Researcher: The binder covers a largely helical surface, with hydrophobic patches among many acidic side chains, on a protein annotated as "DNA, complete genome".

Target: MNWLKGTAAAVGLMVSCVAVADSAAQVELMDNLHQRMLDALQASSVDQVTEVFGDLDRYRPGIRSSANETCFKAYEALGWVLSDLVVQADMEDPLPELKGHQKDYEQKRLACKAGA

Starting antibody Fv: VH: QVQLPESGPRLVKPSETLSLTCSVSGESINEYNYYWTWIRQHPGKGLEWIGNIRDDGYAYYSPSLKTRLTISIDTSKNQFYLRLNSATAADTAVYYCARNRLNFGSGEISRGTLDVWGQGTTVTVSS VL: DIVMTQSPLSLPVTPGEPASISCRSSQSLLGKKLLSSLDWYLQKPGQSPQLLIYLISNRASGVPDRFSGSGSGTYFTLKISRVEAEDVGVYYCMQNLQLPYTFGQGTKVEIK

Here is the predicted structure of the unmutated complex.
């Protein structure tokens, strides 16, 4: 049970308690999740990969509610990059779309950072 | 509960375009973790994965259909679509939409579990 | 494409008895590091398919514990410890390790 058993209604309210207040903090969170995924994949650790996705999902409602559209789009693009990296880790050949998705994420991340 | 009703014309003439809509209800289609999927089943036959699409519009296609197939998504309508050009009698099938999720469990990860299915719609391609 | 081959294709059963369905892949379904993926689906008569087992051995929500999956590499098995009348239908394995995802031909389970 993650938390937030107080008087707050519905799971949606409990999930939104994990707020990330401004664009700079949001970019820092994205960088942290990204680096943790790279570390998890280098270690070939399913548990660490699962924790990164768990945290990605846990912060998502807070990012959706507090971020401007640019930062939320960056966060969503990060989720796809993390998913692609997991797939790529088990492939011999390059996953054809990964580089394009990484470039898209970086552009959106920079736009989010600039709006800080 | 998440539901995925399929809709579209049930009869298509050869050489015309087969077009279907999947309407997602009970949740937002706009999530990174899901691939919105089309599956078909020919009469008396098994299941064939056709392709899927992410909420960002990136689509993946079965190689056997890739040259004729377009899958698209409209997140504002919570819908995704199938277009199959130059239909032939071989395209006669029941078409399903399905939700495909990145999955975790028991120390393993899978990218392709089809955890929610539509009821299916029969499309006949006949001259 | 990874070819999935099921056996048997037809499986008449008596209620209360065990049943076993095998699925073989044309190449290993073990990923290089993290991925290993074989699902089982059941299509009951007149219905759409439904998820039964994911990640080889995990039962989907609401699936009775008489269903179990096992296997590794290229050979996988779905077992029903005691077949019930409601278990009739066509069972499909599916690999989702790499695109295109591919299904076995199906195993039709029916009451004798």
């Amino acid at each position: 049970m993650n938390w937030l058993k107080g008087t707050a209604a519905a799971v949606g309210l409990m999930v939104s308690c994990v707020a990330v207040a401004d664009s700079a903090a949001q970019v820092e969170l994205m960088d942290n999740l990204h680096q943790r995924m790279l570390d998890a994949l280098q270690a070939s650790s399913v548990d660490q990969v699962t924790e990164v996705f768990g945290d990605l999902d846990r912060y998502r409602p807070g990012i959706r509610s507090s971020a401007n559209e640019t930062c939320f789009k960056a966060y969503e693009a990060l989720g796809w990059v993390l998913s692609d990296l997991v797939v790529q880790a088990d492939m011999e050949d390059p996953l054809p779309e990964l580089k394009g998705h990484q470039k898209d994420y970086e552009q959106k991340r920079l736009a989010c950072k600039a709006g800080a | 509960q998440v539901q995925l009703p399929e809709s579209g014309p049930r009869l298509v003439k050869p050489s015309e375009t087969l077009s279907l809509t999947c309407s997602v209800s009970g949740e937002s289609i706009n999530e990174y973790n899901y691939y919105w999927t089309w599956i078909r089943q020919h009469p008396g036959k098994g299941l064939e994965w056709i392709g899927n699409i992410r909420d960002d519009g990136y689509a993946y296609y079965s190689p056997s259909l890739k040259t004729r197939l377009t899958i698209s998504i409209d997140t504002s309508k919570n819908q995704f679509y199938l277009r199959l050009n130059s239909a032939t009698a071989a395209d006669t099938a029941v078409y399903y939409c399905a939700r495909n999720r990145l999955n975790f469990g028991s120390g393993e990860i899978s990218r392709g579990t089809l955890d929610v299915w539509g009821q299916g719609t029969t499309v006949t391609v006949s001259s | 494409d990874i070819v999935m081959t099921q056996s048997p294709l037809s499986l008449p059963v008596t209620p209360g008895e065990p049943a076993s369905i095998s699925c073989r892949s044309s190449q290993s379904l073990l990923g290089k590091k993290l991925l290993s993926s074989l699902d089982w689906y059941l299509q009951k008569p007149g219905q759409s398919p439904q998820l039964l087992i994911y990640l080889i051995s995990n039962r989907a929500s609401g699936v009775p514990d008489r269903f179990s999956g096992s296997g590794s590499g290229t050979y996988f098995t779905l077992k029903i410890s005691r077949v019930e009348a409601e278990d009739v239908g066509v069972y499909y394995c599916m690999q989702n390790l790499q695109l295109p995802y591919t299904f076995g031909q199906g195993t039709k389970v029916e009451i004798k």

Modeller: All structures and binding effects here are computed, not measured. Numbering is sequential along each chain. Binder residues carry VH or VL, and unlabelled residues are the target's. Each mutant is compared with the template, the best design so far.

Researcher: VH Glu31, in CDR-H1, forms a salt bridge with Arg60. How does predicted affinity change with VH E31Y?

Modeller: It rises, and this mutant becomes the template. The tyrosine lies against Arg60 and hydrogen-bonds to Asp57, which apparently outweighs the lost charge pair.

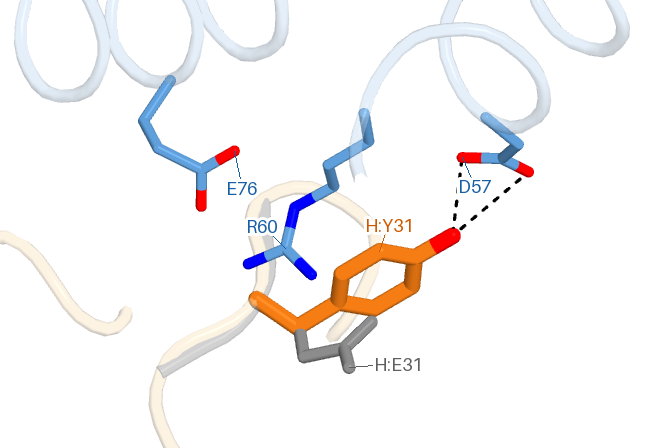
VH E31Y near Asp57, Arg60 and Glu76, with the old side chain gray, the new one orange and target residues blue. Only one of the repeated predictions is pictured each time, with dashes for its possible hydrogen bonds; the text counts only contacts that most of the models share.

Researcher: VH Asp55, in CDR-H2, hydrogen-bonds to Trp80 near Glu76. VL Leu34, in CDR-L1, touches Ser44 and Val46, its backbone bonding to Asp90. Would VH D55E/VL L34I be a gain or a loss?

Modeller: A predicted loss. Both positions keep their hydrogen bonds, and the glutamate adds packing against Trp80, so the contacts don't explain it.

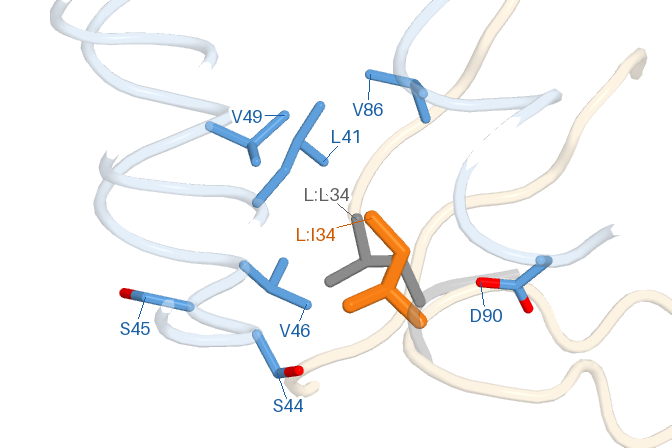
VL L34I near Ser44, Val46 and Asp90.

Researcher: VH Tyr31 engages Asp57 and Arg60, while VH Tyr60, in CDR-H2, hydrogen-bonds to Glu97. Is VH Y31I/Y60A tolerated without loss of affinity?

Modeller: No, predicted affinity drops sharply. Isoleucine retains only Arg60, and alanine has no lasting contact. Losing both tyrosine-to-carboxylate bonds probably hurts, though their shares are unknown.

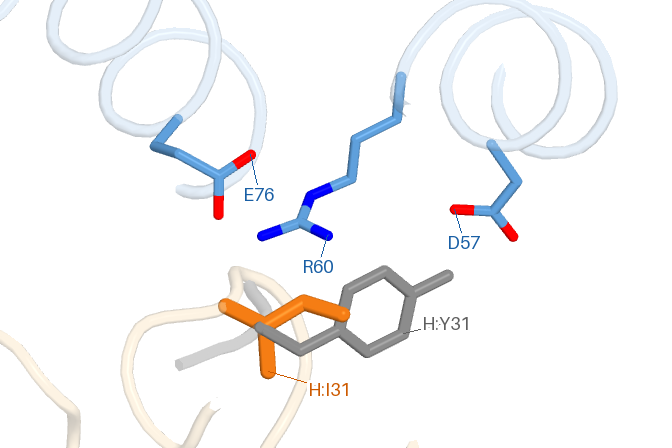
VH Y31I near Asp57, Arg60 and Glu76.

Researcher: VH Ser106, in CDR-H3, has no consistent target contact. What would you anticipate from VH S106T?

Modeller: Essentially no change in predicted binding. Threonine finds no partner either, and the template stays.

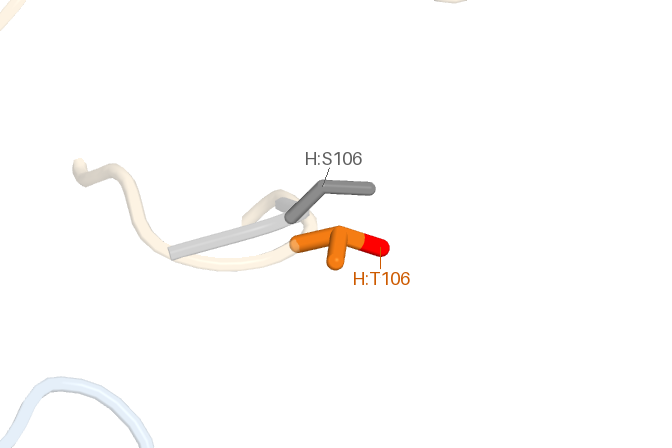
VH S106T, with no target residue close enough to draw.

Researcher: VH Asp55 bonds to Trp80 but sits near the like charge of Glu76. Is VH D55Y beneficial, detrimental or neutral?

Modeller: Strongly detrimental, as modelled. Tyrosine rests against Trp80 without the hydrogen bond, and the bonds from VH Asn30 to Arg60 and VH Tyr35 to Ser83 disappear. Its bulk may disturb neighbouring CDR-H1.

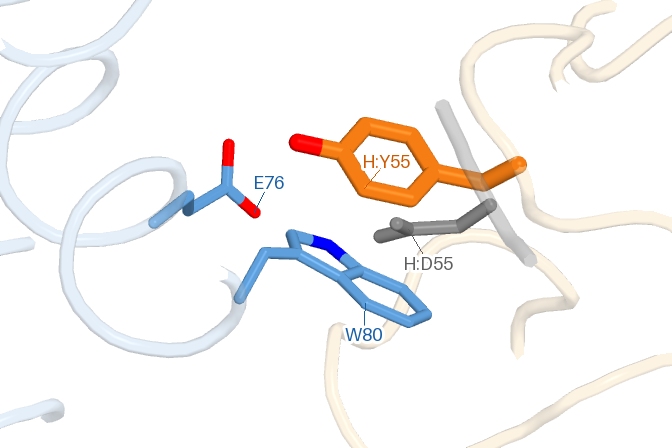
VH D55Y near Glu76 and Trp80.

Researcher: VH Phe104, in CDR-H3, covers Thr50 and Phe53. VL Lys32 makes a backbone bond to Asp90 and a salt bridge with Glu92. Would VH F104L/VL K32V make a poorer binder?

Modeller: Yes, a far poorer one is predicted. Leucine keeps only Phe53, and valine merely touches Asp90. Reduced packing, lost polar bonds or both could be responsible.

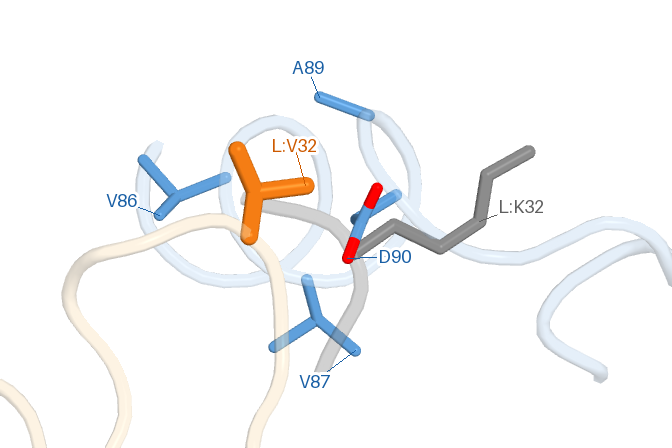
VL K32V near Ala89 and Asp90, with the old binder overlaid on the new pose.

Researcher: VH Tyr34 only grazes Trp80. What happens to affinity with VH Y34V?

Modeller: Predicted affinity holds steady, so the template remains. Valine also grazes Trp80, suggesting that the ring contributes little.

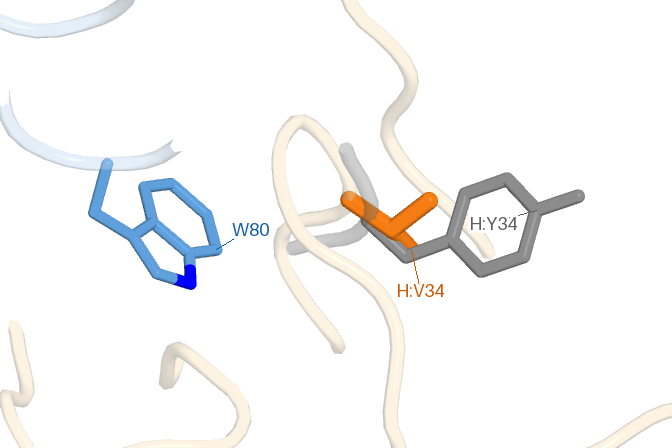
VH Y34V near Trp80.

Researcher: VH Tyr35 leans on Trp80 and hydrogen-bonds to Ser83. Is VH Y35L a gain or a loss?

Modeller: Neither, by prediction, and it is not kept. Leucine preserves the Trp80 contact, and the Ser83 bond seems dispensable.

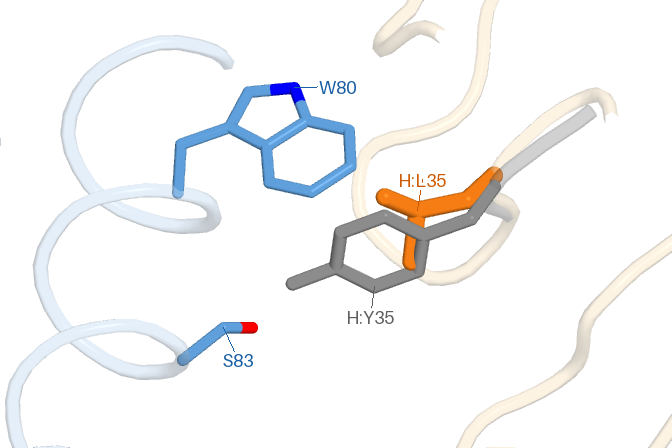
VH Y35L near Trp80 and Ser83.

Researcher: VH Tyr60 bonds to Glu97, and VH Phe104 meets Thr50 and Phe53. Is VH Y60W/F104L tolerated?

Modeller: No, much predicted affinity is lost, and the pose shifts. Tryptophan touches Pro96 and Glu97 without hydrogen bonding, leucine moves to Leu56, Asp57 and Arg60, and VH Tyr32 loses its bond to Asp57. Either original ring may help hold the binder in position.

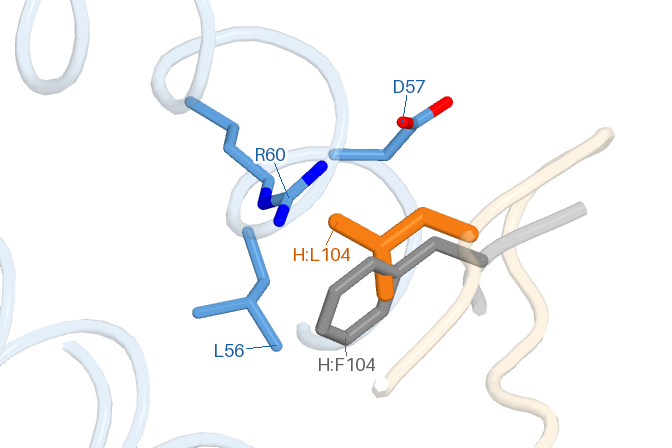
VH F104L near Leu56, Asp57 and Arg60, with the old binder overlaid on the new pose.

Researcher: VH Asn30 has a backbone bond to Arg60, and VH Glu108 just brushes Val46. What do you expect from VH N30R/E108K?

Modeller: A predicted improvement, and both substitutions enter the template. Arginine keeps the backbone bond, meets Phe72 and forms a salt bridge with Glu76, while lysine stays peripheral. The bridge is a plausible cause, but both changes make the binder more positive against an acidic surface.

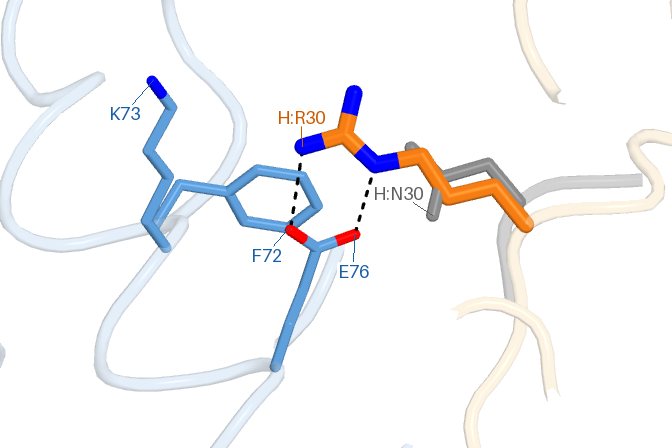
VH N30R near Phe72, Lys73 and Glu76.

Researcher: VH Tyr34 skims Trp80, while VH Ile109, in CDR-H3, nestles against Val46, Val49 and Val86. How would you label VH Y34R/I109T?

Modeller: Highly detrimental in the prediction. Arginine hardly reaches Trp80, and threonine nearly loses the valines. A smaller, polar side chain probably suits that hydrophobic patch badly, although the arginine may also cost something.

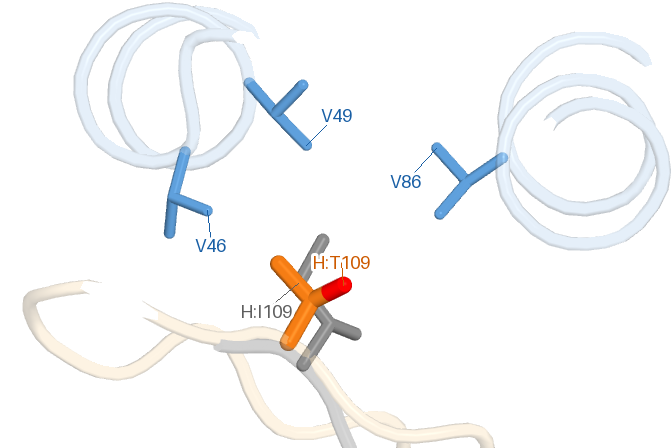
VH I109T near Val46, Val49 and Val86.

Researcher: VH Tyr35 contacts Trp80, and VH Asp56 scarcely reaches Trp80 and His101. Suppose VH Y35W/D56E were present. Would binding be poorer?

Modeller: No, it is predicted to be about as good, and the template stands. Tryptophan meets Val87, and glutamate has no stable partner. VH Arg30 loses its bonds to Arg60 and Glu76 but reaches Trp80, and VH Tyr32 gains Ser83, so the changes may cancel.

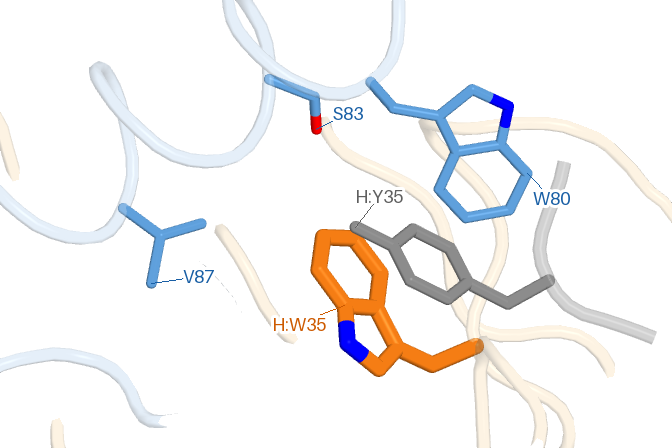
VH Y35W near Trp80, Ser83 and Val87.

Researcher: VH Tyr31 contacts Asp57 and Arg60, and VL Leu35 holds Asp90 through packing and a backbone bond. Describe the effect of VH Y31E/VL L35R.

Modeller: Predicted affinity falls. Arginine keeps Asp90 and adds Val87, while glutamate trades the Asp57 bond for the Arg60 salt bridge. Since tyrosine alone outperforms glutamate here, the reversion is the likelier cause.

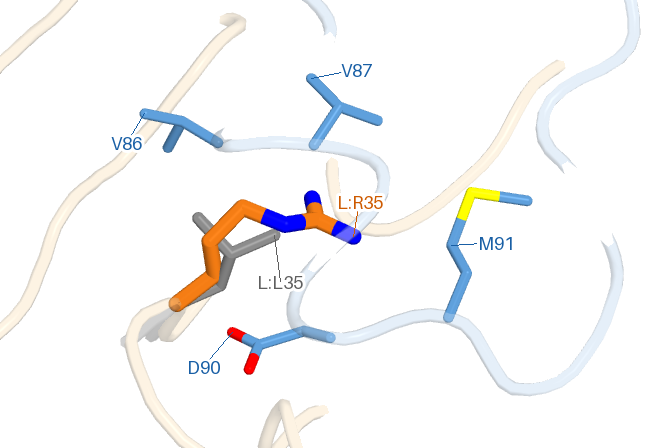
VL L35R near Val87 and Asp90.

Researcher: VH Arg111, in CDR-H3, lies against Val87. Would VH R111V be a gain or a loss?

Modeller: A computed loss. Valine hardly reaches Val87, so arginine's length probably matters, and perhaps its charge.

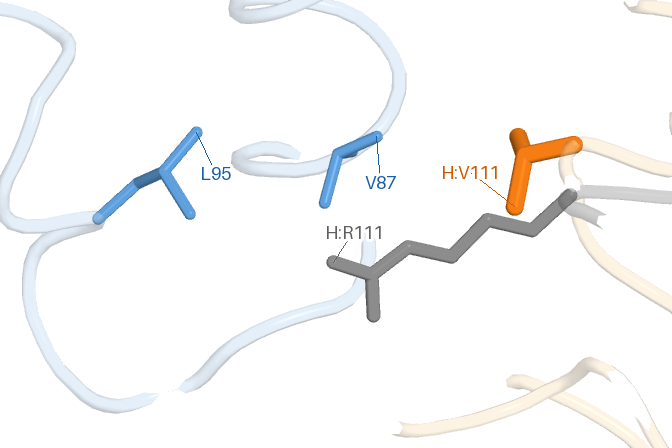
VH R111V near Val87 and Leu95.

Researcher: VH Asp56 sits at the fringe of Trp80 and His101, and VH Ser106 lacks a regular partner. Is VH D56S/S106T tolerated?

Modeller: Yes, and predicted affinity even improves, so both join the template. Serine fits against Trp80 and hydrogen-bonds to His101, while VH Arg54 exchanges its His101 bond for a Glu97 salt bridge. Threonine remains unengaged and is neutral alone, which points to the small, uncharged serine.

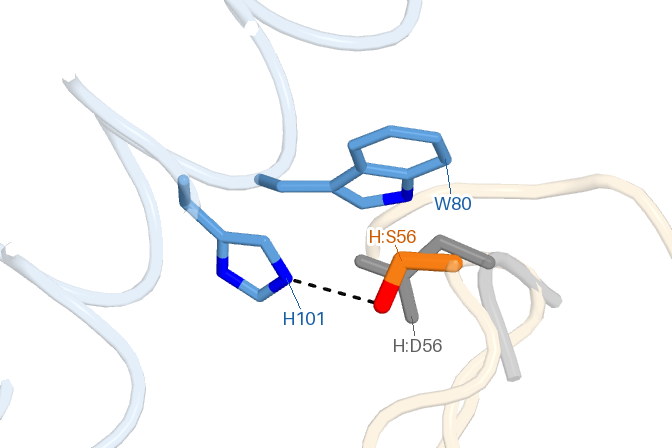
VH D56S near Trp80 and His101.

Researcher: VH Arg30 bonds to Arg60 and pairs with Glu76, and VH Arg54 pairs with Asp84 and Glu97. What would you anticipate from VH R30N/R54Q?

Modeller: A decline in predicted binding. Asparagine only brushes Arg60 and Glu76, while glutamine touches Trp80 and hydrogen-bonds to Glu97. The lost salt bridges probably matter, though neither substitution is isolated.

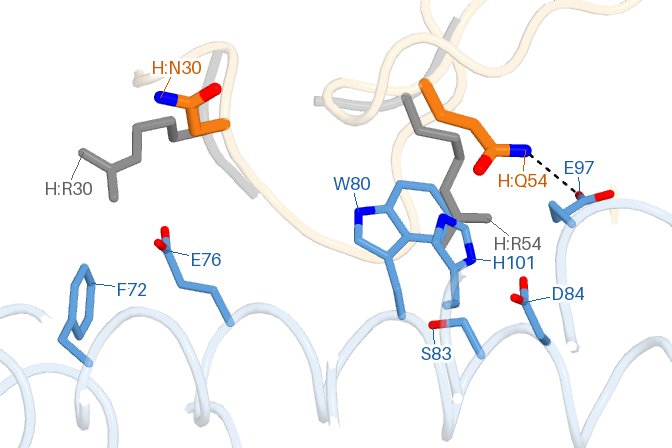
VH R30N/R54Q near Glu76, Trp80, Asp84 and Glu97.

Researcher: Which design is best overall?

Modeller: The one carrying VH N30R/E31Y/D56S/S106T/E108K, with VL unchanged. It is predicted to bind far better than the start, with a confidently modelled interface.

Final design: VH: QVQLPESGPRLVKPSETLSLTCSVSGESIRYYNYYWTWIRQHPGKGLEWIGNIRDSGYAYYSPSLKTRLTISIDTSKNQFYLRLNSATAADTAVYYCARNRLNFGTGKISRGTLDVWGQGTTVTVSS VL: DIVMTQSPLSLPVTPGEPASISCRSSQSLLGKKLLSSLDWYLQKPGQSPQLLIYLISNRASGVPDRFSGSGSGTYFTLKISRVEAEDVGVYYCMQNLQLPYTFGQGTKVEIK

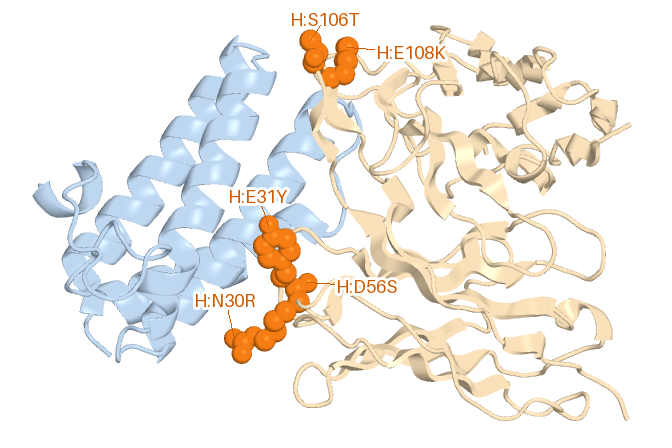
The final complex, with the target pale blue, the binder pale orange and side chains that differ from the start as orange spheres.

Researcher: What does this target want from a binder?

Modeller: The predictions favor meeting its acidic residues with positive charges and hydrogen-bond donors: VH Arg30 for Glu76, VH Arg54 for Asp84 and Glu97, VH Tyr31 and VH Tyr32 for Asp57, and VH Tyr60 for Glu97. VL Lys32 pairs with Glu92 while the CDR-L1 backbone holds Asp90. They also favor a small polar residue at VH 56, an aromatic VH Phe104 over Phe53, a hydrophobic VH Ile109 on the valine patch and a long VH Arg111 reaching Val87. Several of these preferences rest on paired substitutions or contacts alone.

VH 34, VH 35 and VH 106 tolerate some variation. The predictions argue against a bulky ring at VH 55, shortening the CDR-H3 side chains that contact the target, and giving up the tyrosine bonds to Asp57 and Glu97.